# Editing a nanobody against a SET domain methyltransferase

The target is a SET domain-containing protein-lysine N-methyltransferase.

Target sequence: MDVSTYISQKGKKGAKSKIEGRGLLAVKPIKKGEIVAIKGGHIIDWETLKKHEKLIGASYLQIADDFILAPLTKSEIDKVMMFLNHSCSPNVGVRGEITFVAMRDIKAGEELTIDYAMIDDNNYRMKCSCGARNCRKVVTGKDWKRKDLQRKYGNYFSTFLLAKIKREK

Starting nanobody, numbered sequentially rather than by an antibody scheme: EVQLVESGGGLVQAGESLRLSCAASGSSVRIFIMGWYRQPPGKQREGVAAIQSDGSTAYAESVKGRFAISKANAKNTVYLQMNSLRPEDTAVYYCKVFGPLPSYWGQGTQVTVSS

Backbone model:
């Protein structure tokens, strides 16, 4: 069964990233609101992610507190991965849980990026190398709680995070 | 447009079982992942179980080993078998679709577990 991630024909996955490793690049102009990716993968829980941590690496997407989309074999990794790197000045946001859309018009040649604050509620931490002027230097799985990011991204958070943000109001 | 109809809720004693059903109907829409959420009294809605078309499943830690999600082939219907029920499983249970289109929810079915 094919669990491949959909990538827009206007995007090229796996290209060299100016941020880190491989990325997703716009090869044609993308208008605000256009779908750039729809995440595939197997649905798993945190226990299964931990068990396959070395294989999965960063190629998973959290879609609820306990629900995760991820590859489970080596042959699935590149076809499940979105290649969306983190940026503190992103151009991609979330619609629902698995659909990724342009938050603004994007020129050909730009890297497509997302702020992981819009997709994570977990305990990870990482040093950020996105190069943005407003880089927060450390990105965590709790950044959705930041009021400035809530205002900045509005309704572009994954649905399960929007529900949490609404509760804290 | 997709419509979701839950059924099978009710009042049971602790230790008993219930089976919930969720039928998806409406427009010809490819349903990618279906799942169950619940809202306990005074708490936020939380994910319980999900199943993908490839048969893979995920469970909340609090229900692993007690609940089993399954899917009827070709019907867009999912079931939640809830065994060894506890008072803390008391909630309105909702069906949900995780698809490429905006998410859809059912109207909910009440499950009450008395001690």
């Amino acid at each position: 069964m094919d669990v491949s991630t959909y990538i827009s024909q206007k995007g090229k996955k796996g290209a060299k990233s100016k941020i880190e490793g491989r990325g997703l690049l716009a090869v044609k102009p993308i208008k605000k609101g256009e779908i750039v990716a729809i995440k595939g993968g197997h649905i798993i829980d945190w226990e299964t992610l931990k068990k396959h941590e070395k294989l999965i690496g960063a190629s998973y997407l959290q879609i609820a507190d306990d629900f995760i989309l991820a590859p489970l074999t080596k042959s699935e990794i590149d076809k499940v991965m979105m290649f969306l790197n983190h940026s503190c000045s992103p151009n991609v946001g979330v619609r629902g849980e698995i659909t990724f859309v342009a938050m603004r018009d994007i020129k050909a040649g730009e890297e497509l990026t997302i702020d992981y604050a819009m997709i994570d509620d977990n305990n990870y931490r990482m040093k950020c190398s996105c190069g943005a002027r407003n880089c927060r230097k450390v990105v965590t799985g709790k950044d959705w709680k930041r009021k400035d990011l809530q205002r900045k991204y509005g309704n572009y958070f994954s649905t399960f995070l929007l529900a949490k943000i609404k509760r804290e109001k | 447009e997709v419509q979701l109809v839950e059924s099978g809720g009710g009042l049971v004693q602790a230790g008993e079982s219930l089976r919930l059903s969720c039928a998806a109907s409406g427009s010809s829409v490819r349903i990618f992942i279906m799942g169950w959420y619940r809202q306990p009294p005074g708490k936020q809605r939380e994910g319980v179980a999900a199943i993908q078309s490839d048969g893979s499943t995920a469970y909340a830690e609090s229900v692993k080993g007690r609940f089993a999600i399954s899917k009827a082939n070709a019907k867009n219907t999912v079931y939640l078998q809830m065994n060894s029920l506890r008072p803390e499983d008391t909630a309105v249970y909702y069906c949900k679709v995780f698809g490429p289109l905006p998410s859809y929810w059912g109207q909910g079915t009440q499950v009450t577990v008395s001690s």

Every structure and change in binding described here is a computational prediction, not a measurement.

## 1. p.Asp54Arg + p.Ser56Leu + p.Ala58Leu + p.Pro100Asn

In the nanobody's CDR2 loop, Asp54 hydrogen-bonds to target His42, Ser56 bonds to the backbone of target Ile43, and Ala58 rests on target Ile43, Ile44, Asp45 and Phe67. In CDR3, Pro100 meets target Ile38 and makes a backbone hydrogen bond to Thr99. What does replacing all four do to predicted affinity?

It reduces it. The three hydrogen bonds disappear, as do binder Lys64's salt bridges to target Asp45 and Glu47. New contacts, including Arg54 against target Met1, apparently cannot compensate, though no single edit can be blamed. The starting design remains the current lead.

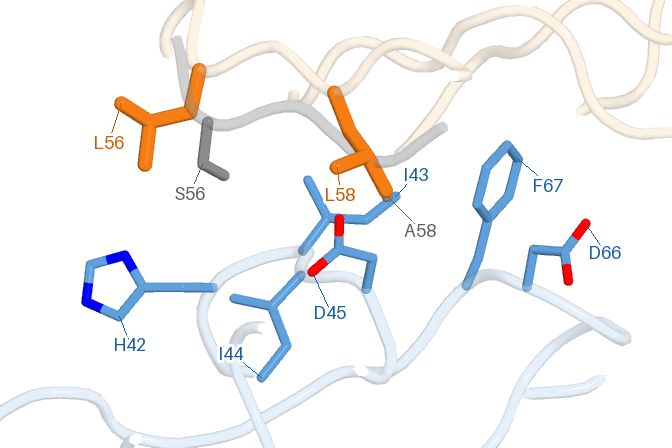
Edits p.Ala58Leu + p.Ser56Leu, with old side chains in gray, new ones in orange and target residues, including His42, Ile43 and Phe67, in blue. In every panel, a dashed line is a polar contact in that particular model; a bond that most other predictions lack is treated as absent in the text.

## 2. p.Ala50Leu

Ala50 in CDR2 sets its methyl group against target Ile43 and Phe67. Would leucine help or hurt the interaction?

It hurts, according to the model. The nanobody shifts, Leu50 lands on target Ile38, and binder Phe98 loses target Ile63 and Phe67. The original spot probably lacks room for leucine.

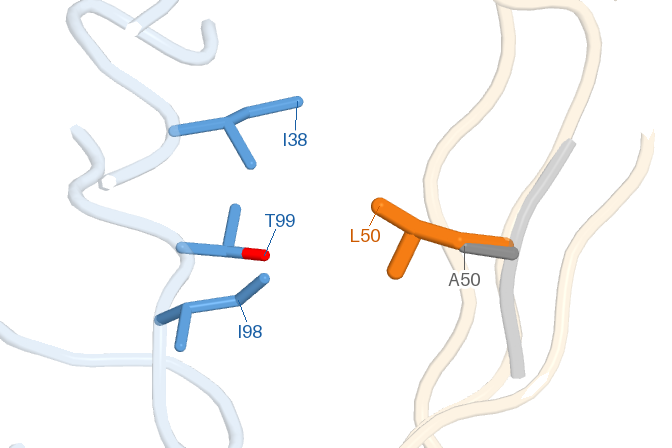
Edit p.Ala50Leu near target Ile38, Ile98 and Thr99, with the old binder overlaid on the new pose.

## 3. p.Ala50Val

Valine is a smaller step up from the alanine that touches target Ile43 and Phe67. What is the expected outcome?

Probably much weaker binding. The nanobody takes a different pose, with Val50 only grazing target Ile38 and Thr99. Since valine fares worse than the larger leucine, shape may matter too: it branches right beside the backbone.

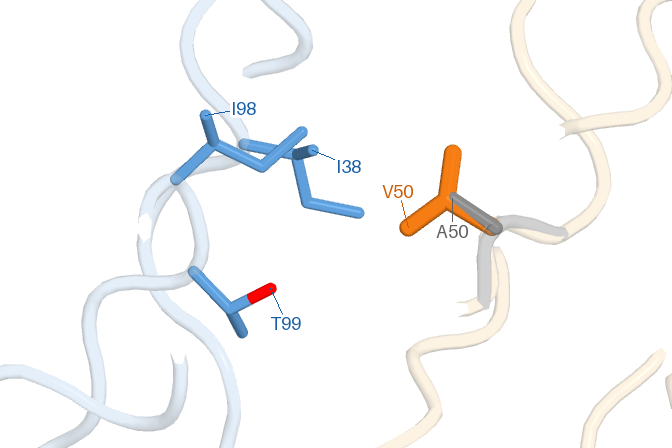
Edit p.Ala50Val beside target Ile38, Ile98 and Thr99, with the old binder placed in the new pose.

## 4. p.Thr57Leu

Thr57 in CDR2 lightly brushes target Ile43 and Ile44. What does leucine here do to affinity?

It raises the predicted affinity, and this variant becomes the current lead. Leu57 still makes only glancing contact, now also with target Asp45, while binder Phe32 gains target Met1. A more hydrophobic side chain may suit the nearby isoleucines, but the contacts do not clearly explain the gain.

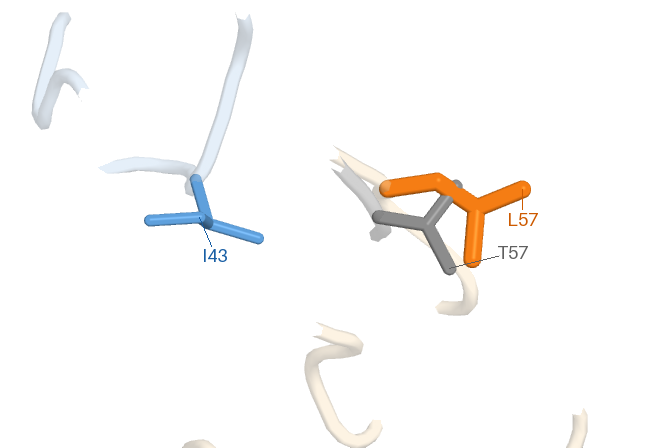
Edit p.Thr57Leu next to target Ile43.

## 5. p.Ile33Val + p.Ala50Met + p.Phe98His + p.Pro100Gly

Ile33 in CDR1 skims target Ile43 and Leu69, and binder Ala50 meets target Ile43 and Phe67. In CDR3, Phe98 lies against target Ile63, Phe67 and Glu97, and Pro100 against target Ile38. Would these edits help or hurt?

They are predicted to hurt badly, and the model can no longer place the nanobody reliably. Crowding at 50, a more polar ring at 98 and a looser backbone at 100 could all contribute.

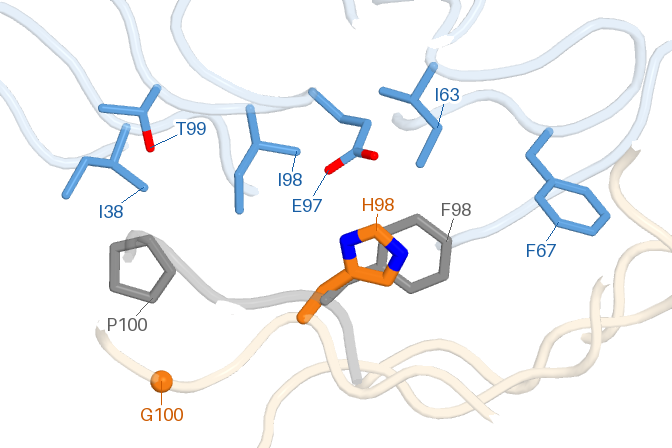
Edits p.Phe98His + p.Pro100Gly, overlaid on the earlier pose, with target Ile38, Ile63, Phe67 and Glu97.

## 6. p.Pro100Leu

Binder Pro100 leans its ring on target Ile38 while its backbone bonds to Thr99, in a target strand. What should we expect from leucine?

Binding is expected to fall sharply, and no dependable pose emerges. Leucine is also hydrophobic, so what goes missing is probably proline's compact shape or its restraint on the loop.

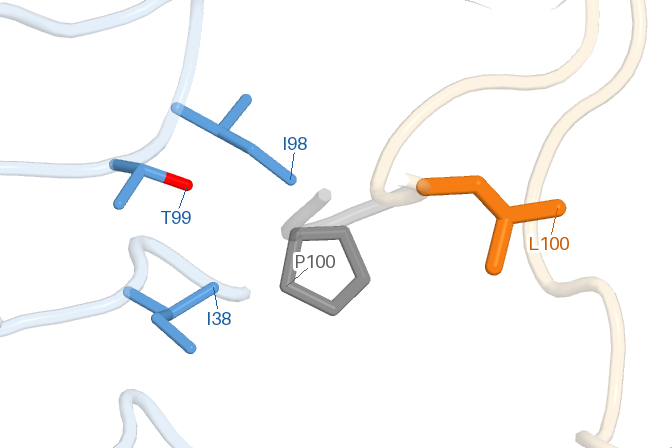
Edit p.Pro100Leu, set in the earlier pose, beside target Ile38, Ile98 and Thr99.

## 7. p.Phe98Tyr

Binder Phe98 contacts target Ile63, Phe67 and Glu97. What does adding a hydroxyl to its ring do to affinity?

It lowers the computed affinity. Tyr98 keeps target Ile63 and Glu97 but loses Phe67, and binder Phe32 leaves target Met1. The polar group likely fits poorly in this mostly hydrophobic patch.

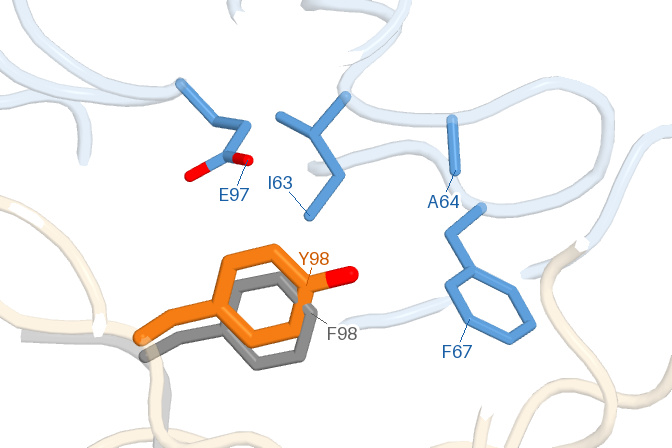
Edit p.Phe98Tyr among target Ile63, Ala64, Phe67 and Glu97.

## 8. p.Ala50Pro

Proline is compact and nonpolar, like the binder alanine that sits against target Ile43 and Phe67. Would it help or hurt?

It hurts greatly in the prediction, leaving the binding pose uncertain. Proline removes a backbone hydrogen-bond donor and restricts the chain, which may distort the start of CDR2.

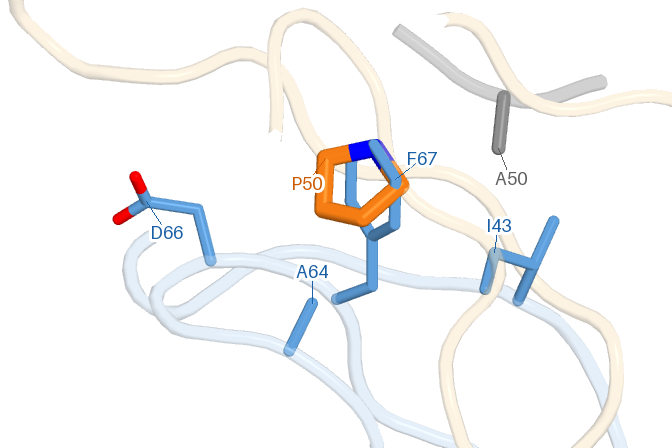
Edit p.Ala50Pro, superimposed on the earlier pose, near target Ile43 and Phe67.

## 9. p.Phe32Tyr + p.Gln52Leu + p.Leu57Thr + p.Pro100Ser

Phe32 in CDR1 touches target Met1, and Gln52 in CDR2 hydrogen-bonds to the backbone of target Gly41 and Ile43. Binder Leu57 is peripheral, while Pro100 engages target Ile38 and Thr99. What is the expected result?

Probably far poorer binding. In a shifted pose, Tyr32 bonds to the backbone of target Gly41. Leu52 meets target His42, Ile43 and Leu69 without hydrogen bonds, and Ser100 finds no lasting contact. Loosening CDR2 and CDR3 together is a plausible cause.

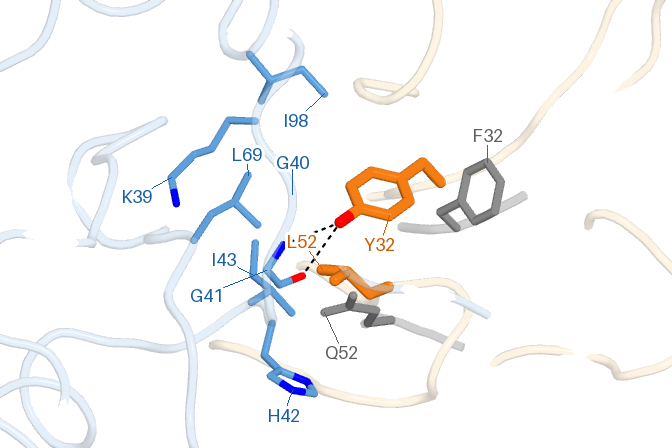
Edits p.Gln52Leu + p.Phe32Tyr around target Gly41, His42, Ile43 and Leu69.

## 10. p.Lys96Gln

Lys96 in CDR3 forms a salt bridge with target Glu97. What does neutral glutamine do to affinity?

It cuts predicted affinity steeply, and the model settles on no trustworthy complex. Glutamine can hydrogen-bond but carries no charge, which suggests that the charge pair is an important anchor.

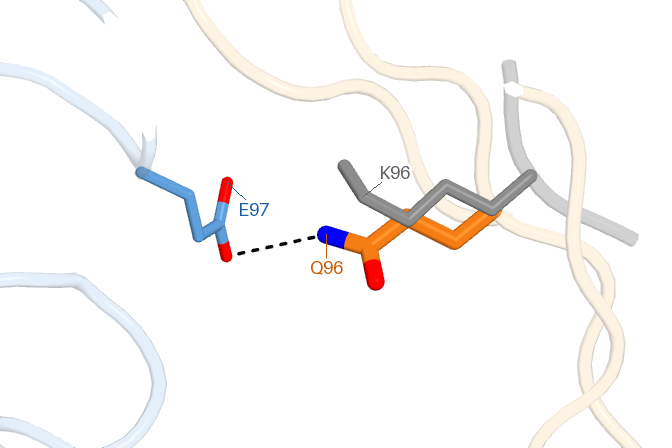
Edit p.Lys96Gln opposite target Glu97.

## 11. p.Val29Phe + p.Gln52Leu + p.Leu57Thr + p.Leu101Ile

Val29 in CDR1 has no consistent target contact, whereas binder Gln52 bonds to target Gly41 and Ile43. Binder Leu57 skirts target residues 43 to 45, and Leu101 in CDR3 grazes target Arg95 and Thr99. Would this combination help or hurt?

The model says it hurts a great deal. Phe29, Thr57 and Ile101 make little or no contact. Leu52 stays against target His42 and Ile43 but cannot make glutamine's hydrogen bonds. That loss is a reasonable suspect, although this variant also undoes the helpful edit at 57.

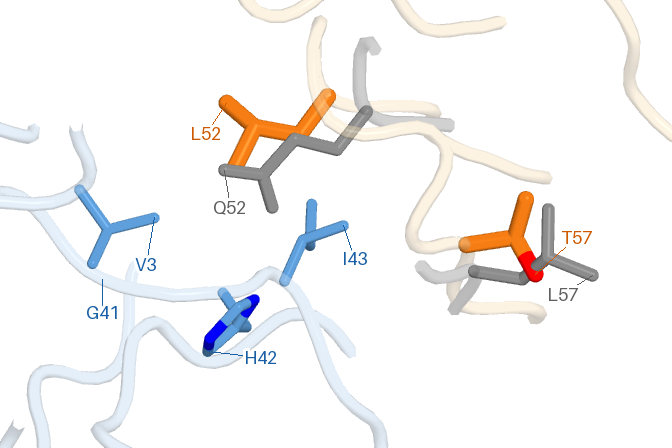
Edits p.Gln52Leu + p.Leu57Thr with target Val3, Gly41, His42 and Ile43.

## 12. p.Pro100Ser

Here serine alone replaces the binder proline that meets target Ile38 and Thr99. What is the likely effect?

Much weaker predicted binding, with no reliable placement of the nanobody. A small polar residue and a larger hydrophobic one both do poorly here, pointing to a need for proline's ring.

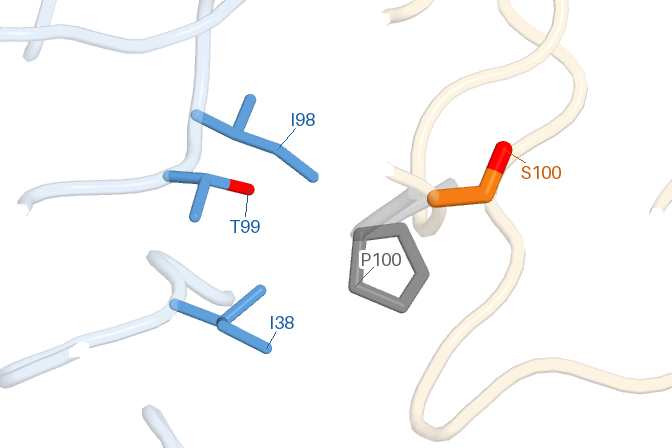
Edit p.Pro100Ser near target Ile38, Ile98 and Thr99.

## 13. p.Ile33Val + p.Ala58Phe + p.Gly99Lys + p.Leu101Ile

Binder Ala58 nestles against target Ile44, Asp45 and Phe67. The others touch only lightly: Ile33 at target Ile43 and Leu69, Gly99 at target Ile98, and Leu101 at target Arg95 and Thr99. What happens to affinity?

Modelled affinity drops a long way, and the pose is too uncertain to read contacts from. Large side chains at 58 and 99 may crowd the interface, but neither edit is isolated.

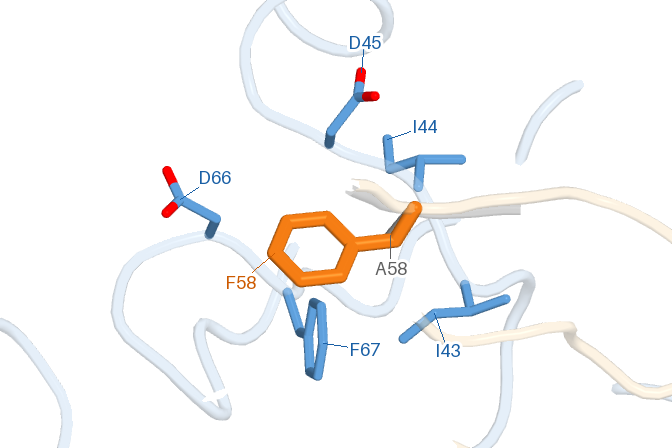
Edit p.Ala58Phe, laid over the earlier pose, with target Ile44, Asp45 and Phe67.

## 14. p.Leu57Glu

Binder Leu57 is just within reach of target Ile43, Ile44 and Asp45. Would glutamate help or hurt?

It is predicted to hurt. Glu57 still brushes the isoleucines, and framework Gly42 gains a backbone hydrogen bond to target Arg167, but binder Ser56 loses its packing against target Ile43. A negative charge may be unwelcome near hydrophobic residues and an aspartate.

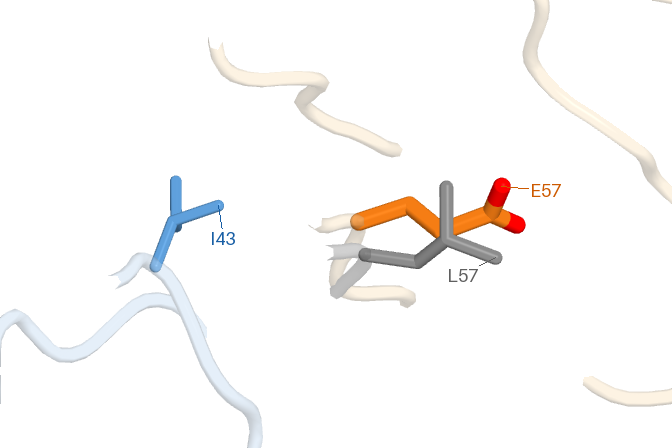
Edit p.Leu57Glu beside target Ile43.

## 15. p.Phe32Leu + p.Asp54Glu + p.Leu57Phe + p.Tyr59Asp

Binder Phe32 rests on target Met1, and Asp54 hydrogen-bonds to target His42. Further along CDR2, Leu57 skims target residues 43 to 45, and Tyr59 skims target Asp45, Asp66 and Phe67. What is the expected outcome?

Probably improved binding, and all four edits pass into the current lead. Glu54 keeps the hydrogen bond and also lies against target Met1, Val3 and His42, while Leu32, Phe57 and Asp59 make little or no contact. Binder Ser56 takes over from Gln52 in bonding to target Ile43's backbone. Glutamate's longer reach may explain the gain, but the credit belongs to the set.

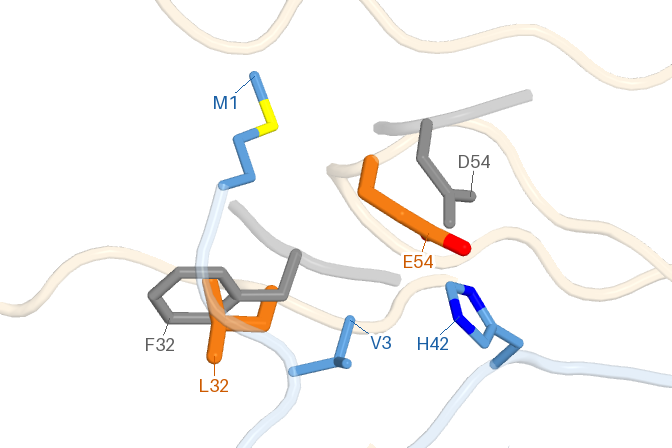
Edits p.Asp54Glu + p.Phe32Leu with target Met1, Val3 and His42.

## 16. p.Ile51Tyr

Ile51 in CDR2 makes only marginal contact with target Ile43. What does tyrosine do to affinity?

It greatly reduces predicted affinity. Tyr51 is just as marginal, but binder Glu54 loses target Val3 and His42, even as Gln52 regains its bond to target Ile43. Position 51 may support the loop from within, where a bulky ring could reshape it.

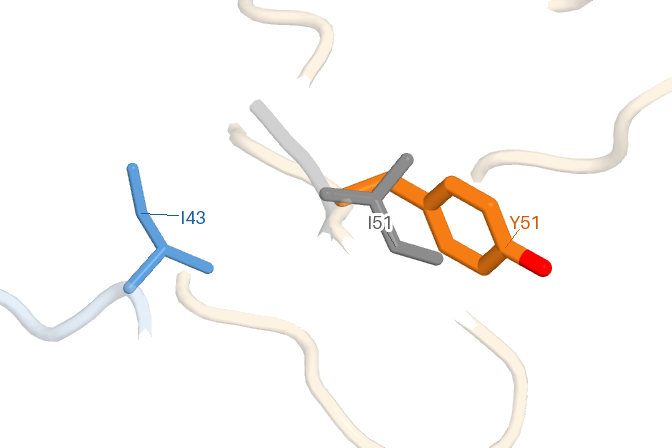
Edit p.Ile51Tyr near target Ile43.

## 17. p.Ile51Leu

Leucine is an isomer of the binder isoleucine that grazes target Ile43. Would the swap help or hurt?

It hurts severely in the model. Leu51 keeps the faint contact, binder Ala60 gains target Asp66, and framework Tyr37 loses target Phe67. These changes hardly explain so large a drop, though both edits at 51 suggest that isoleucine's exact shape matters.

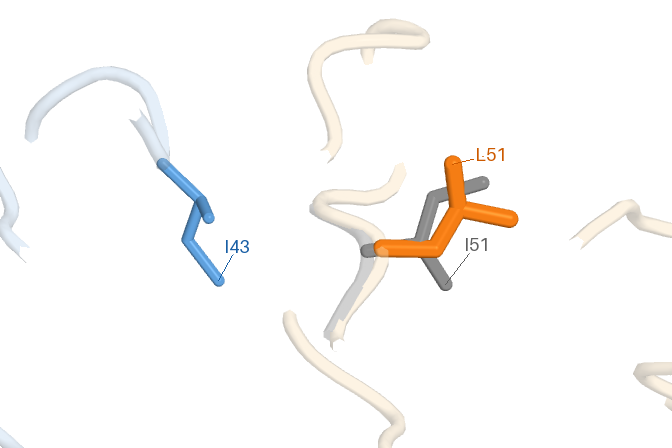
Edit p.Ile51Leu alongside target Ile43.

## What does this target want from a binder?

The best design is variant 15, which is predicted to bind far better than the start and has a confidently modelled interface. Its net edits are p.Phe32Leu + p.Asp54Glu + p.Thr57Phe + p.Tyr59Asp.

Final sequence: EVQLVESGGGLVQAGESLRLSCAASGSSVRILIMGWYRQPPGKQREGVAAIQSEGSFADAESVKGRFAISKANAKNTVYLQMNSLRPEDTAVYYCKVFGPLPSYWGQGTQVTVSS

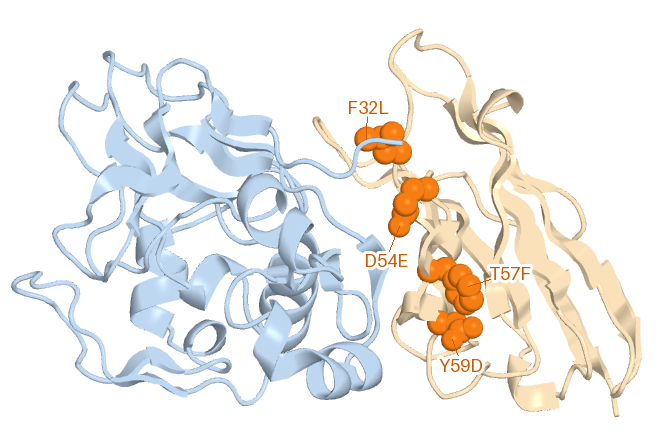
The final complex, with the target in pale blue, the nanobody in pale orange and side chains that differ from the start as orange spheres.

In CDR2, the predictions favor small residues against the target's hydrophobic surface and polar ones along its backbone. Binder Ala50 and Ala58 fit against the patch around target Ile43, Ile44 and Phe67, while binder Gln52, Glu54 and Ser56 hydrogen-bond to target Gly41, His42 and Ile43, respectively. Single edits support alanine at 50, isoleucine at 51 and a hydrophobic residue at 57. The preferences at 52, 54, 56 and 58 are less certain, as they rest on combined edits.

In CDR3, they favor a positive Lys96 opposite target Glu97, a nonpolar Phe98 ring against target Ile63 and Phe67, and a rigid Pro100 at target Ile38 and Thr99. Binder Ile33, Tyr37, Gln44, Leu101 and Ser103 complete the interface.

The predictions argue against enlarging binder Ala50, replacing Ile51 or Pro100, neutralizing Lys96, adding a hydroxyl to Phe98 or putting a negative charge at 57. They favor keeping that core intact and looking for gains around its rim.